User: The target is 3-hydroxyacyl-ACP dehydratase from Elusimicrobiaceae.

Target sequence: MSLETALKNCFTGRRENRFLYLIPPGFPAFEGHFPGNPLLPAVCQTGLCADALSRQEGKPLEISAVARAKFMRPVLPGAQVQITLTPRPDGKTLCELADPISGQKFSQIIVQVKERV

Starting minibinder: QAVLPSEFKLKIKEEDGKTFVTATAFDKDGKELATKTAEKDGPSSLEFLLKVFMTMKDKDGNPVPDPGFPNKDLQ

A model of the two together, with the target as the first chain:
């Protein structure tokens, strides 16, 4: 099973422009990243953004660029992640990843996407 | 000890039917730590991207790990 499929399977719900995910302790990308200190890789967080945008737009989208991604707090095994999507004037999307219960921010990722053919 | 990045950029370029990815990692102050360009060679873009980040090295040959790890500025 691909990481993209595994991320899609983490989806638990949507409310308007907010998309919820549960990252299980058995998520494949924790293996080797990092021994004794499992963290969800930054690229998997961009993959969640692409999945959320695909669901919002009703079509398969993939990342074509990351203009900026900042990481403030690690996404640990078992975490819930809320992704809030905000369109930008330049046509890119601001993706804010946060714990939906505490409100603590994981990352802020500005992405450009294109339709997957 | 490797410096943990807190920020990255990513650019994907198609050329001659091949896909190239350029990843650039930065520290908390916006200083470039490493950049790597690689041709996509895999079944999924995320596995390939993870491989690119896991193999990034700075100018001294030290690993620059995936920036999903938090910066110490969160204290």
């Amino acid at each position: 099973m691909s990481l993209e499929t595994a991320l899609k399977n983490c989806f638990t719900g949507r409310r308007e422009n907010r998309f919820l995910y549960l990252i299980p302790p058995g998520f494949p990308a924790f293996e080797g990243h990092f021994p004794g200190n499992p963290l969800l890789p930054a690229v998997c967080q961009t993959g969640l953004c692409a999945d959320a945008l695909s669901r919002q737009e009703g079509k398969p989208l993939e990342i074509s660029a990351v203009a900026r991604a900042k990481f403030m707090r690690p996404v640990l095994p078992g975490a819930q992640v809320q992704i809030t999507l905000t369109p930008r004037p330049d046509g890119k999307t601001l993706c804010e990843l946060a714990d939906p219960i505490s409100g603590q921010k994981f990352s802020q990722i500005i992405v450009q996407v294109k339709e997957r053919v | 000890q490797a410096v943990l990045p807190s920020e990255f950029k990513l650019k994907i370029k198609e050329e001659d039917g091949k896909t190239f990815v350029t990843a650039t990692a930065f520290d908390k102050d916006g200083k470039e730590l490493a950049t790597k360009t690689a041709e996509k060679d895999g079944p999924s873009s995320l596995e390939f991207l993870l491989k690119v980040f896991m193999t990034m090295k700075d100018k001294d040959g030290n690993p620059v790990p995936d920036p999903g790890f938090p910066n110490k500025d969160l204290q």

All structures and binding changes here come from a model's predictions for each variant, not from measurements.

What does P65L do to the binder?

Advisor: The modelled interface holds level. Pro65, in a binder loop, has no lasting contact with the target, whereas leucine reaches the target's Phe34. That hydrophobic pairing brings no clear gain, so the starting design remains the baseline.

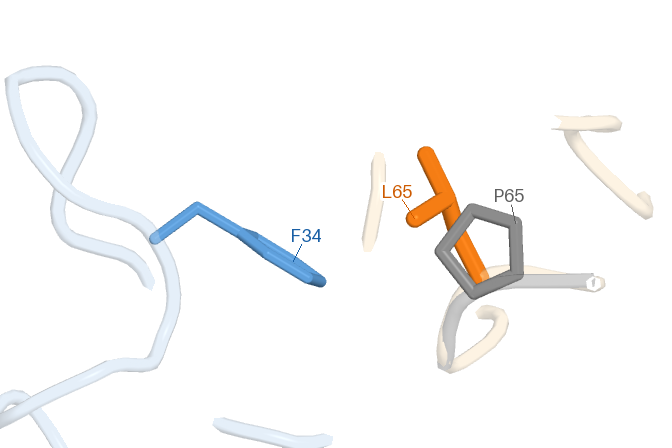
P65L beside the target's Phe34, with the old side chain in gray, the new one in orange and target residues in blue. Each close-up shows one of several predicted models, with close polar atoms joined by dashes; the text counts only contacts that most of the models share.

User: What about F69Q, in the same loop?

Advisor: It is expected to make little difference. The binder's Phe69 rests against the target's Leu39, and glutamine keeps that contact while also meeting the target's Phe34. An aromatic ring seems optional here. The baseline stays.

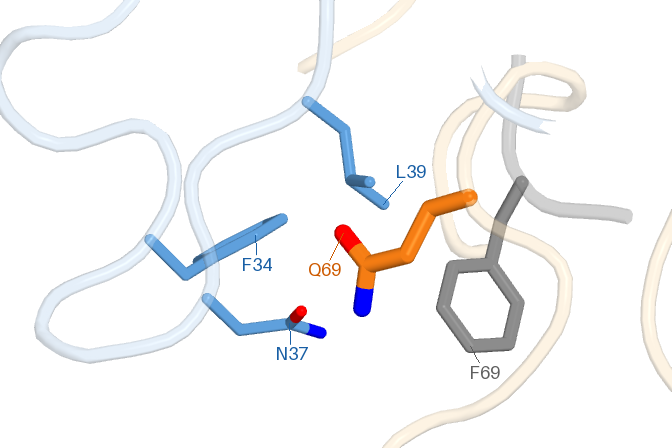
F69Q with the target's Phe34, Asn37 and Leu39.

User: And F8M, in the binder's first strand?

Advisor: The modelled interface improves. Phe8 sits against the target's Ala42, Thr46, Val66, Ala69 and Phe71. Methionine keeps the contacts with Ala42, Val66 and Phe71, as well as the backbone hydrogen bond to Ala69, but no longer nestles against Thr46 or Ala69. The binder's Met54 also loses touch with the target's Phe34.

A gain with fewer contacts has no obvious explanation, though a flexible hydrophobic chain may fit this patch more comfortably than a rigid ring. F8M enters the baseline.

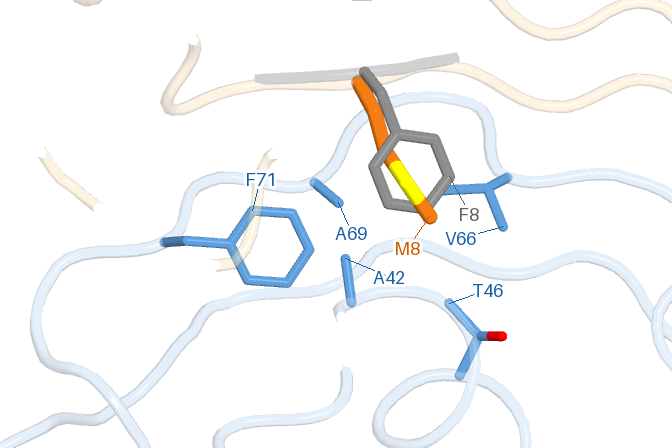
F8M among the target's Ala42, Thr46, Val66, Ala69 and Phe71.

User: How does F69Q fare now that the binder has Met8?

Advisor: Again the prediction hardly moves. In this baseline, Phe69 only grazes the target's Leu39. Glutamine sits more fully against it and hydrogen-bonds to the backbone of the target's Leu40, while the binder's Met54 regains the target's Phe34. These additions yield no net benefit, and Phe69 is kept.

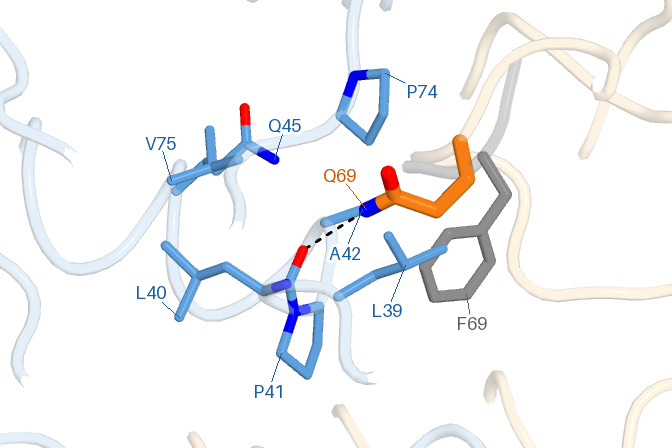
F69Q with the target's Leu39, Leu40, Pro41, Ala42, Gln45, Pro74 and Val75.

User: What happens with D73S, near the binder's C-terminus?

Advisor: No real effect is expected. Neither aspartate nor serine makes a persistent target contact from this loop, which is probably why removing the charge matters so little. The baseline is unchanged.

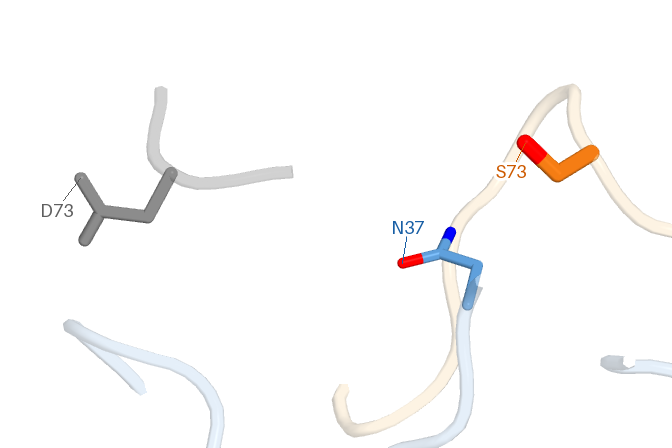
D73S and the target's Asn37, with the old binder overlaid on the new pose.

User: What about E47H, in the binder's helix?

Advisor: The modelled interface is about as good as before. Glu47 lies against the target's Ser2 and Leu3 and hydrogen-bonds to the Leu3 backbone, but it also puts a negative charge near the target's Glu4. Histidine keeps the packing and sheds both the bond and the repulsion, which may offset each other. The binder's Met8 and Asp66 also part from the target's Val66 and His33, respectively. Glu47 stays.

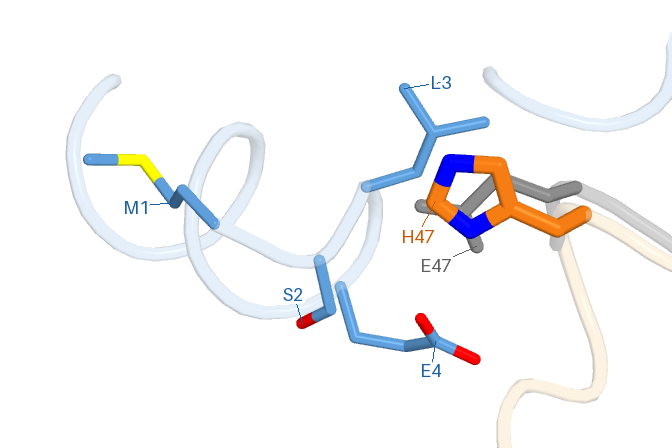
E47H alongside the target's Met1, Ser2, Leu3 and Glu4.

User: And S45N, at the start of that helix?

Advisor: This candidate is predicted to match the baseline. Ser45 only brushes the target's Glu4, whereas Asn45 bonds to it through the binder's backbone. The binder's Glu47 no longer sits close to that like charge, and its Met54 gains the target's Phe34 as its Met8 loses the target's Val66. The new hydrogen bond appears insufficient, and the edit is dropped.

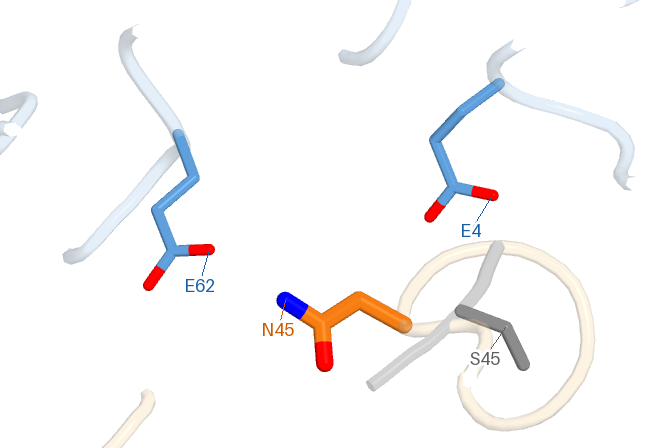
S45N near the target's Glu4 and Glu62.

User: What does M54T do, farther along the helix?

Advisor: It is expected neither to help nor to hurt. Met54 leans on the target's His33, which the shorter threonine scarcely reaches. Elsewhere, the binder's Met8 picks up the target's Ala69, and the binder's Glu47 is no longer close to the target's Glu4. The His33 contact seems dispensable, and the baseline stands.

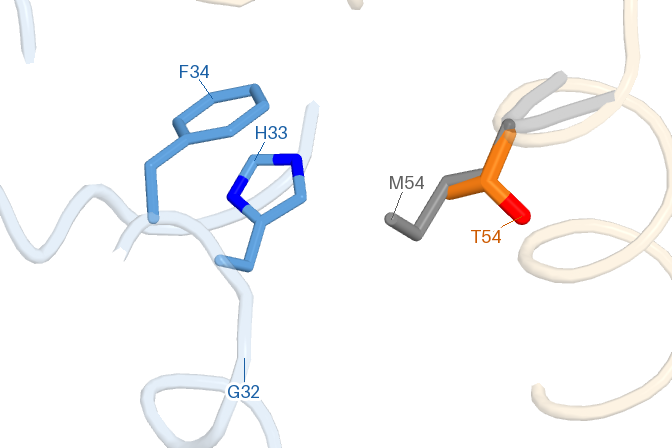
M54T facing the target's Gly32, His33 and Phe34.

User: What about S45Q?

Advisor: This edit is expected to help. Where serine only skims the target's Glu4, Gln45 bonds to it through the binder's backbone. It also lies against the target's Ile63 and hydrogen-bonds to that residue's backbone. The binder's Ile12 gains Ile63 too, its Met8 gains the target's Ala69, and the repulsion between binder Glu47 and target Glu4 eases.

Asparagine produced the same Glu4 bond and charge relief without a benefit. The likely difference is glutamine's extra methylene, which lets the amide reach the target strand at Ile63. The baseline becomes F8M+S45Q.

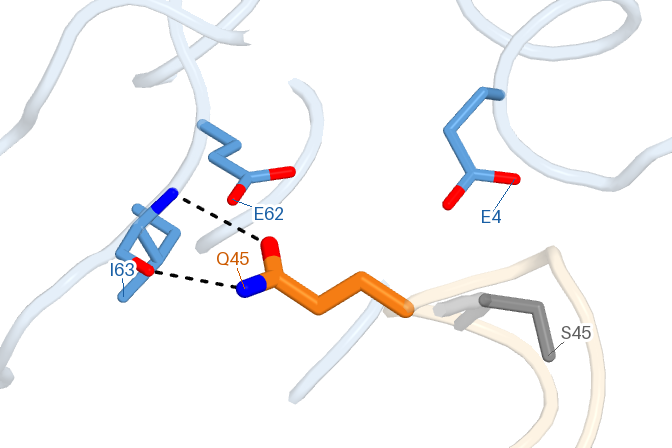
S45Q with the target's Glu4, Glu62 and Ile63.

User: And L46R, next door?

Advisor: The modelled interface deteriorates. Leu46 nestles among the target's Leu3, Glu4, Leu7 and Gly47, with its backbone bonded to Glu4. Arginine retains all this, adds a salt bridge to Glu4, and hydrogen-bonds to the target's Thr46 and the backbone of its Val43. However, the binder's Met8 loses the target's Ala42 and Ala69, and the binder's Ile12 loses the target's Ile63.

Fitting a long, charged side chain into this largely hydrophobic spot probably disturbs the strand's packing by more than the new bonds repay. Leu46 stays.

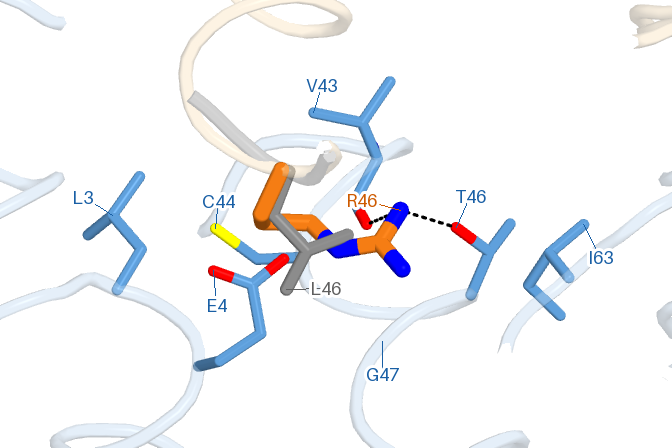
L46R among the target's Leu3, Glu4, Val43, Cys44, Thr46, Gly47 and Ile63.

User: What comes of K9A, in the first strand?

Advisor: Little changes in the prediction. Lysine and alanine both make only glancing contact with the target's Val66 and Ala67, suggesting that the long side chain contributes little. The binder's Phe26 gains the target's Arg68, while the binder's Leu46 loses the target's Leu7. The edit is not kept.

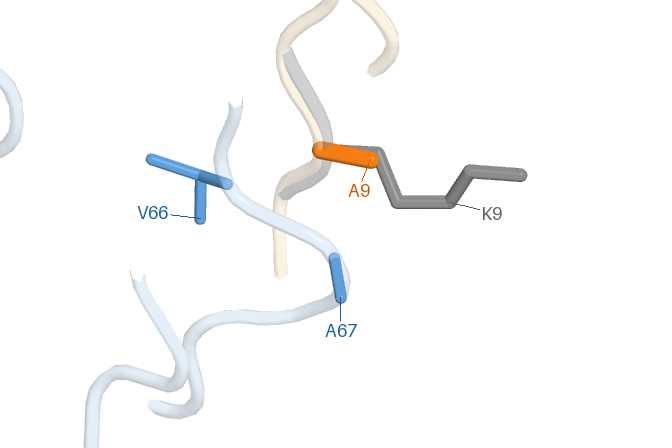
K9A beside the target's Val66 and Ala67.

User: How about D66M, in the binder's long loop?

Advisor: The modelled interface comes out roughly even. Asp66 touches the target's Pro41 and hydrogen-bonds to the backbone of its Ala42. Methionine gives up that bond, keeps Pro41 and adds the target's His33.

The binder's Pro67 now forms a backbone bond with Ala42 in place of packing against it, which may compensate. The binder's Met54 loses His33, while its Leu50 and Leu74 gain the target's Leu3 and Met72, respectively. Asp66 remains in the baseline.

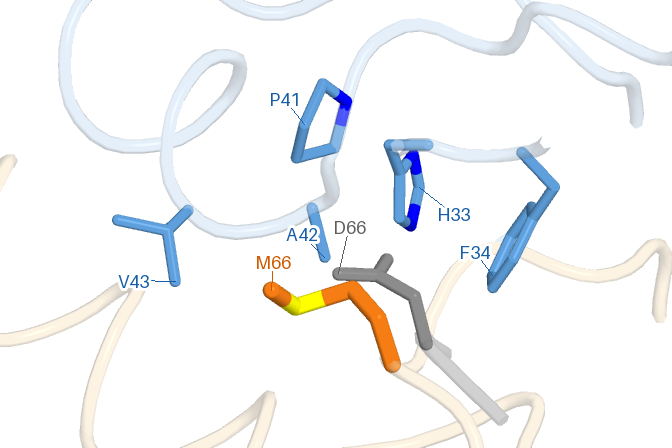
D66M with the target's His33, Phe34, Pro41, Ala42 and Val43.

User: And L74M?

Advisor: Predicted binding is essentially unchanged. Leu74, in the binder's tail, has no stable partner on the target, whereas methionine reaches the target's Asn37. Meanwhile, the binder's Gln45 stops packing against the target's Ile63. A peripheral contact with a polar residue probably offers little, and the baseline carries on.

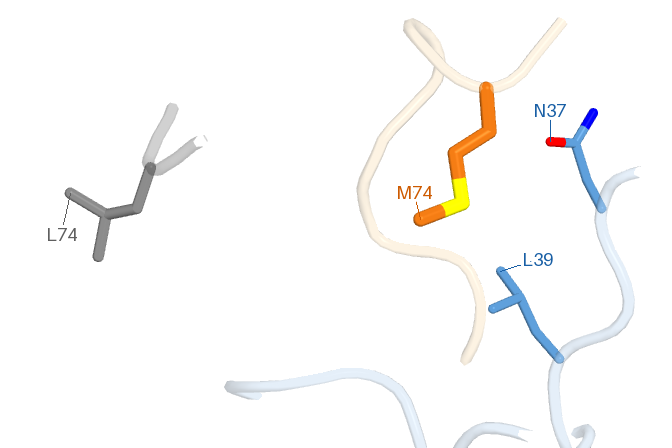
L74M near the target's Asn37 and Leu39, with the old binder overlaid on the new pose.

User: What does L49Y do in the helix?

Advisor: It is expected to hurt. Both leucine and tyrosine sit against the target's Val43, and the binder's Pro65 even gains the target's Phe34. The losses lie along the binder's strand: Met8 leaves the target's Ala69, and Ile12 loses both its contact with the target's Ile63 and its backbone hydrogen bond to the target's Ser64.

The bulkier ring plausibly crowds the space between helix and strand, loosening the pairing with the target. Leu49 is retained.

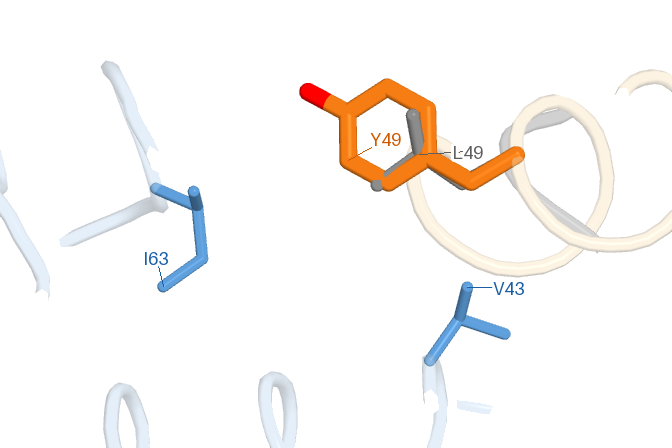
L49Y with the target's Val43 and Ile63.

User: What about E14Q, farther along the strand?

Advisor: The modelled interface holds steady. Glu14 forms a salt bridge with the target's Lys114 but also sits near the target's negatively charged Glu62. Neutral glutamine removes the attraction and the repulsion together, so the effects may cancel, and it only grazes Lys114. The binder's Gln45 also loses its packing against the target's Ile63. Glu14 stays.

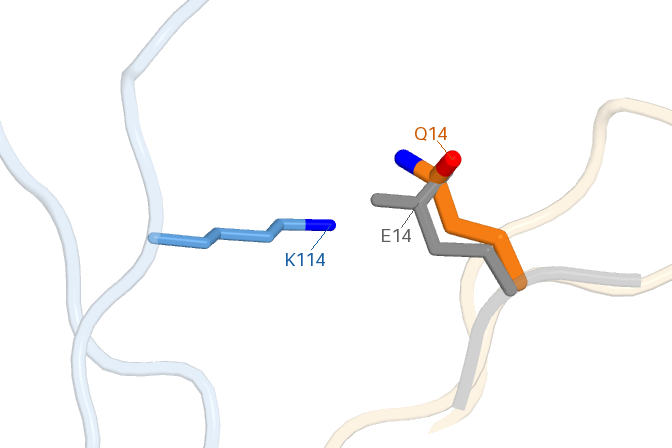
E14Q beside the target's Lys114.

User: And K9Q?

Advisor: No appreciable shift is predicted. Glutamine replaces lysine's light contact with the target's Val66 and Ala67 with a hydrogen bond to the Ala67 backbone. With lysine, alanine and glutamine all faring alike, this binder position looks permissive. The baseline keeps Lys9.

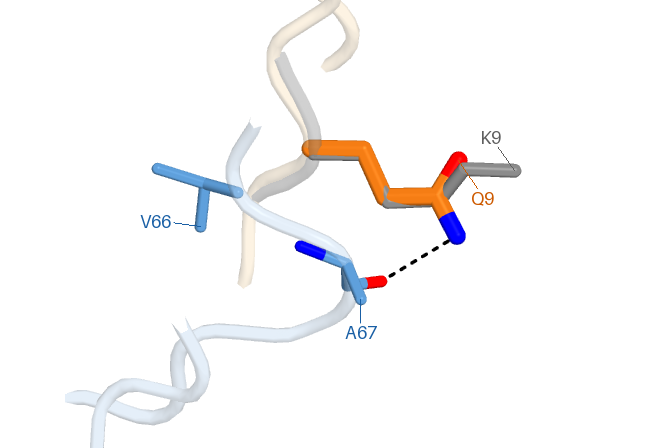
K9Q next to the target's Val66 and Ala67.

User: What happens with L50I, in the helix?

Advisor: This candidate is modelled as on par with the baseline. Leu50 covers the target's His33, Pro41 and Val43, and isoleucine keeps Pro41 and Val43. The binder's Gln45 loses its packing against the target's Ile63, and the binder's Glu47 loses its bond to the backbone of the target's Leu3. Preserving the hydrophobic contacts at position 50 seems to be enough. The edit is not adopted.

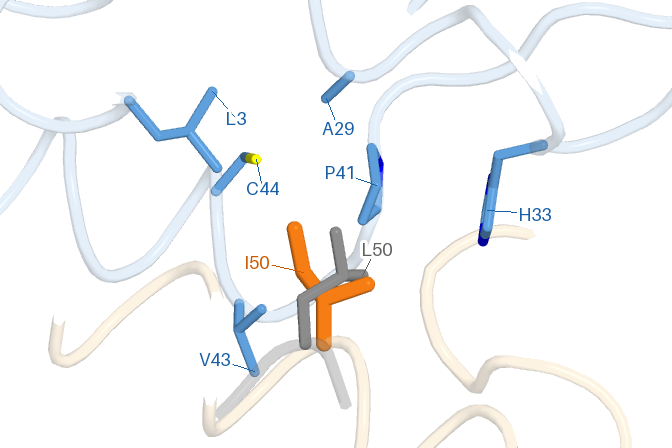
L50I among the target's Leu3, Ala29, His33, Pro41, Val43 and Cys44.

User: What about S44N, just before the helix?

Advisor: The expected effect is negligible. Ser44 hydrogen-bonds to the target's Glu4, while asparagine merely brushes the target's Ser2. The binder's Gln45 and Leu46 lose their backbone bonds to Glu4 as well, and Leu46 slips away from the target's Leu7. These losses carry no clear cost, which suggests that the bonds to Glu4 are secondary. Ser44 stays.

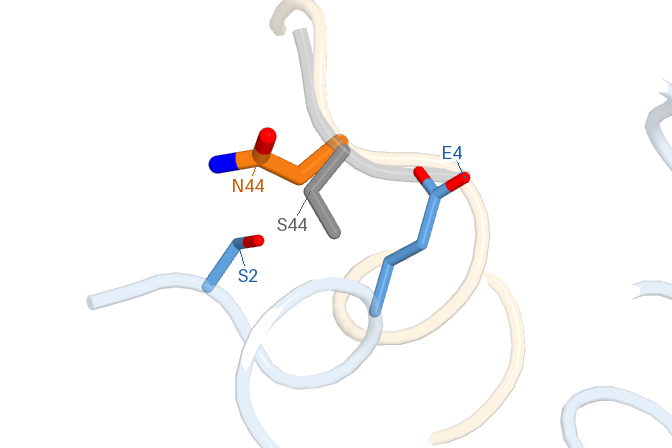
S44N near the target's Ser2 and Glu4.

User: Which design comes out best overall?

Advisor: It is F8M+S45Q, whose interface is confidently modelled and predicted to be better than the starting one.

Final sequence: QAVLPSEMKLKIKEEDGKTFVTATAFDKDGKELATKTAEKDGPSQLEFLLKVFMTMKDKDGNPVPDPGFPNKDLQ

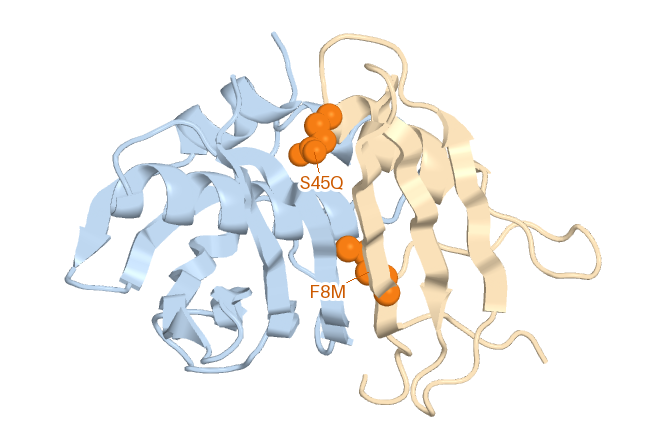
The final complex, with the target in pale blue, the binder in pale orange and the side chains that differ from the start as orange spheres.

User: So what does this target want from a binder?

Advisor: The predictions favor a binder strand paired with the target's exposed strand, with binder Ser6, Met8, Leu10 and Ile12 making backbone bonds to target Phe71, Ala69, Val66 and Ser64, respectively. At binder position 8, they prefer flexible, hydrophobic methionine to phenylalanine. At position 45, they prefer glutamine, whose amide reaches the backbone of the target's Ile63, to the shorter serine or asparagine.

The binder's helix supplies a hydrophobic face, with Leu46 against the target's Leu3 and Leu7, and Leu49, Leu50 and Phe53 around the target's Val43. Isoleucine also serves at position 50. Binder positions 9, 14, 44, 47 and 54 and the tested sites in the C-terminal loop tolerate the substitutions tried, without gaining from them.

The models disfavor charged arginine at binder position 46 and bulky tyrosine at 49. Both keep their local contacts yet loosen the strand's hold at binder Met8 and Ile12, so the predictions favor protecting that strand's fit over adding contacts around it.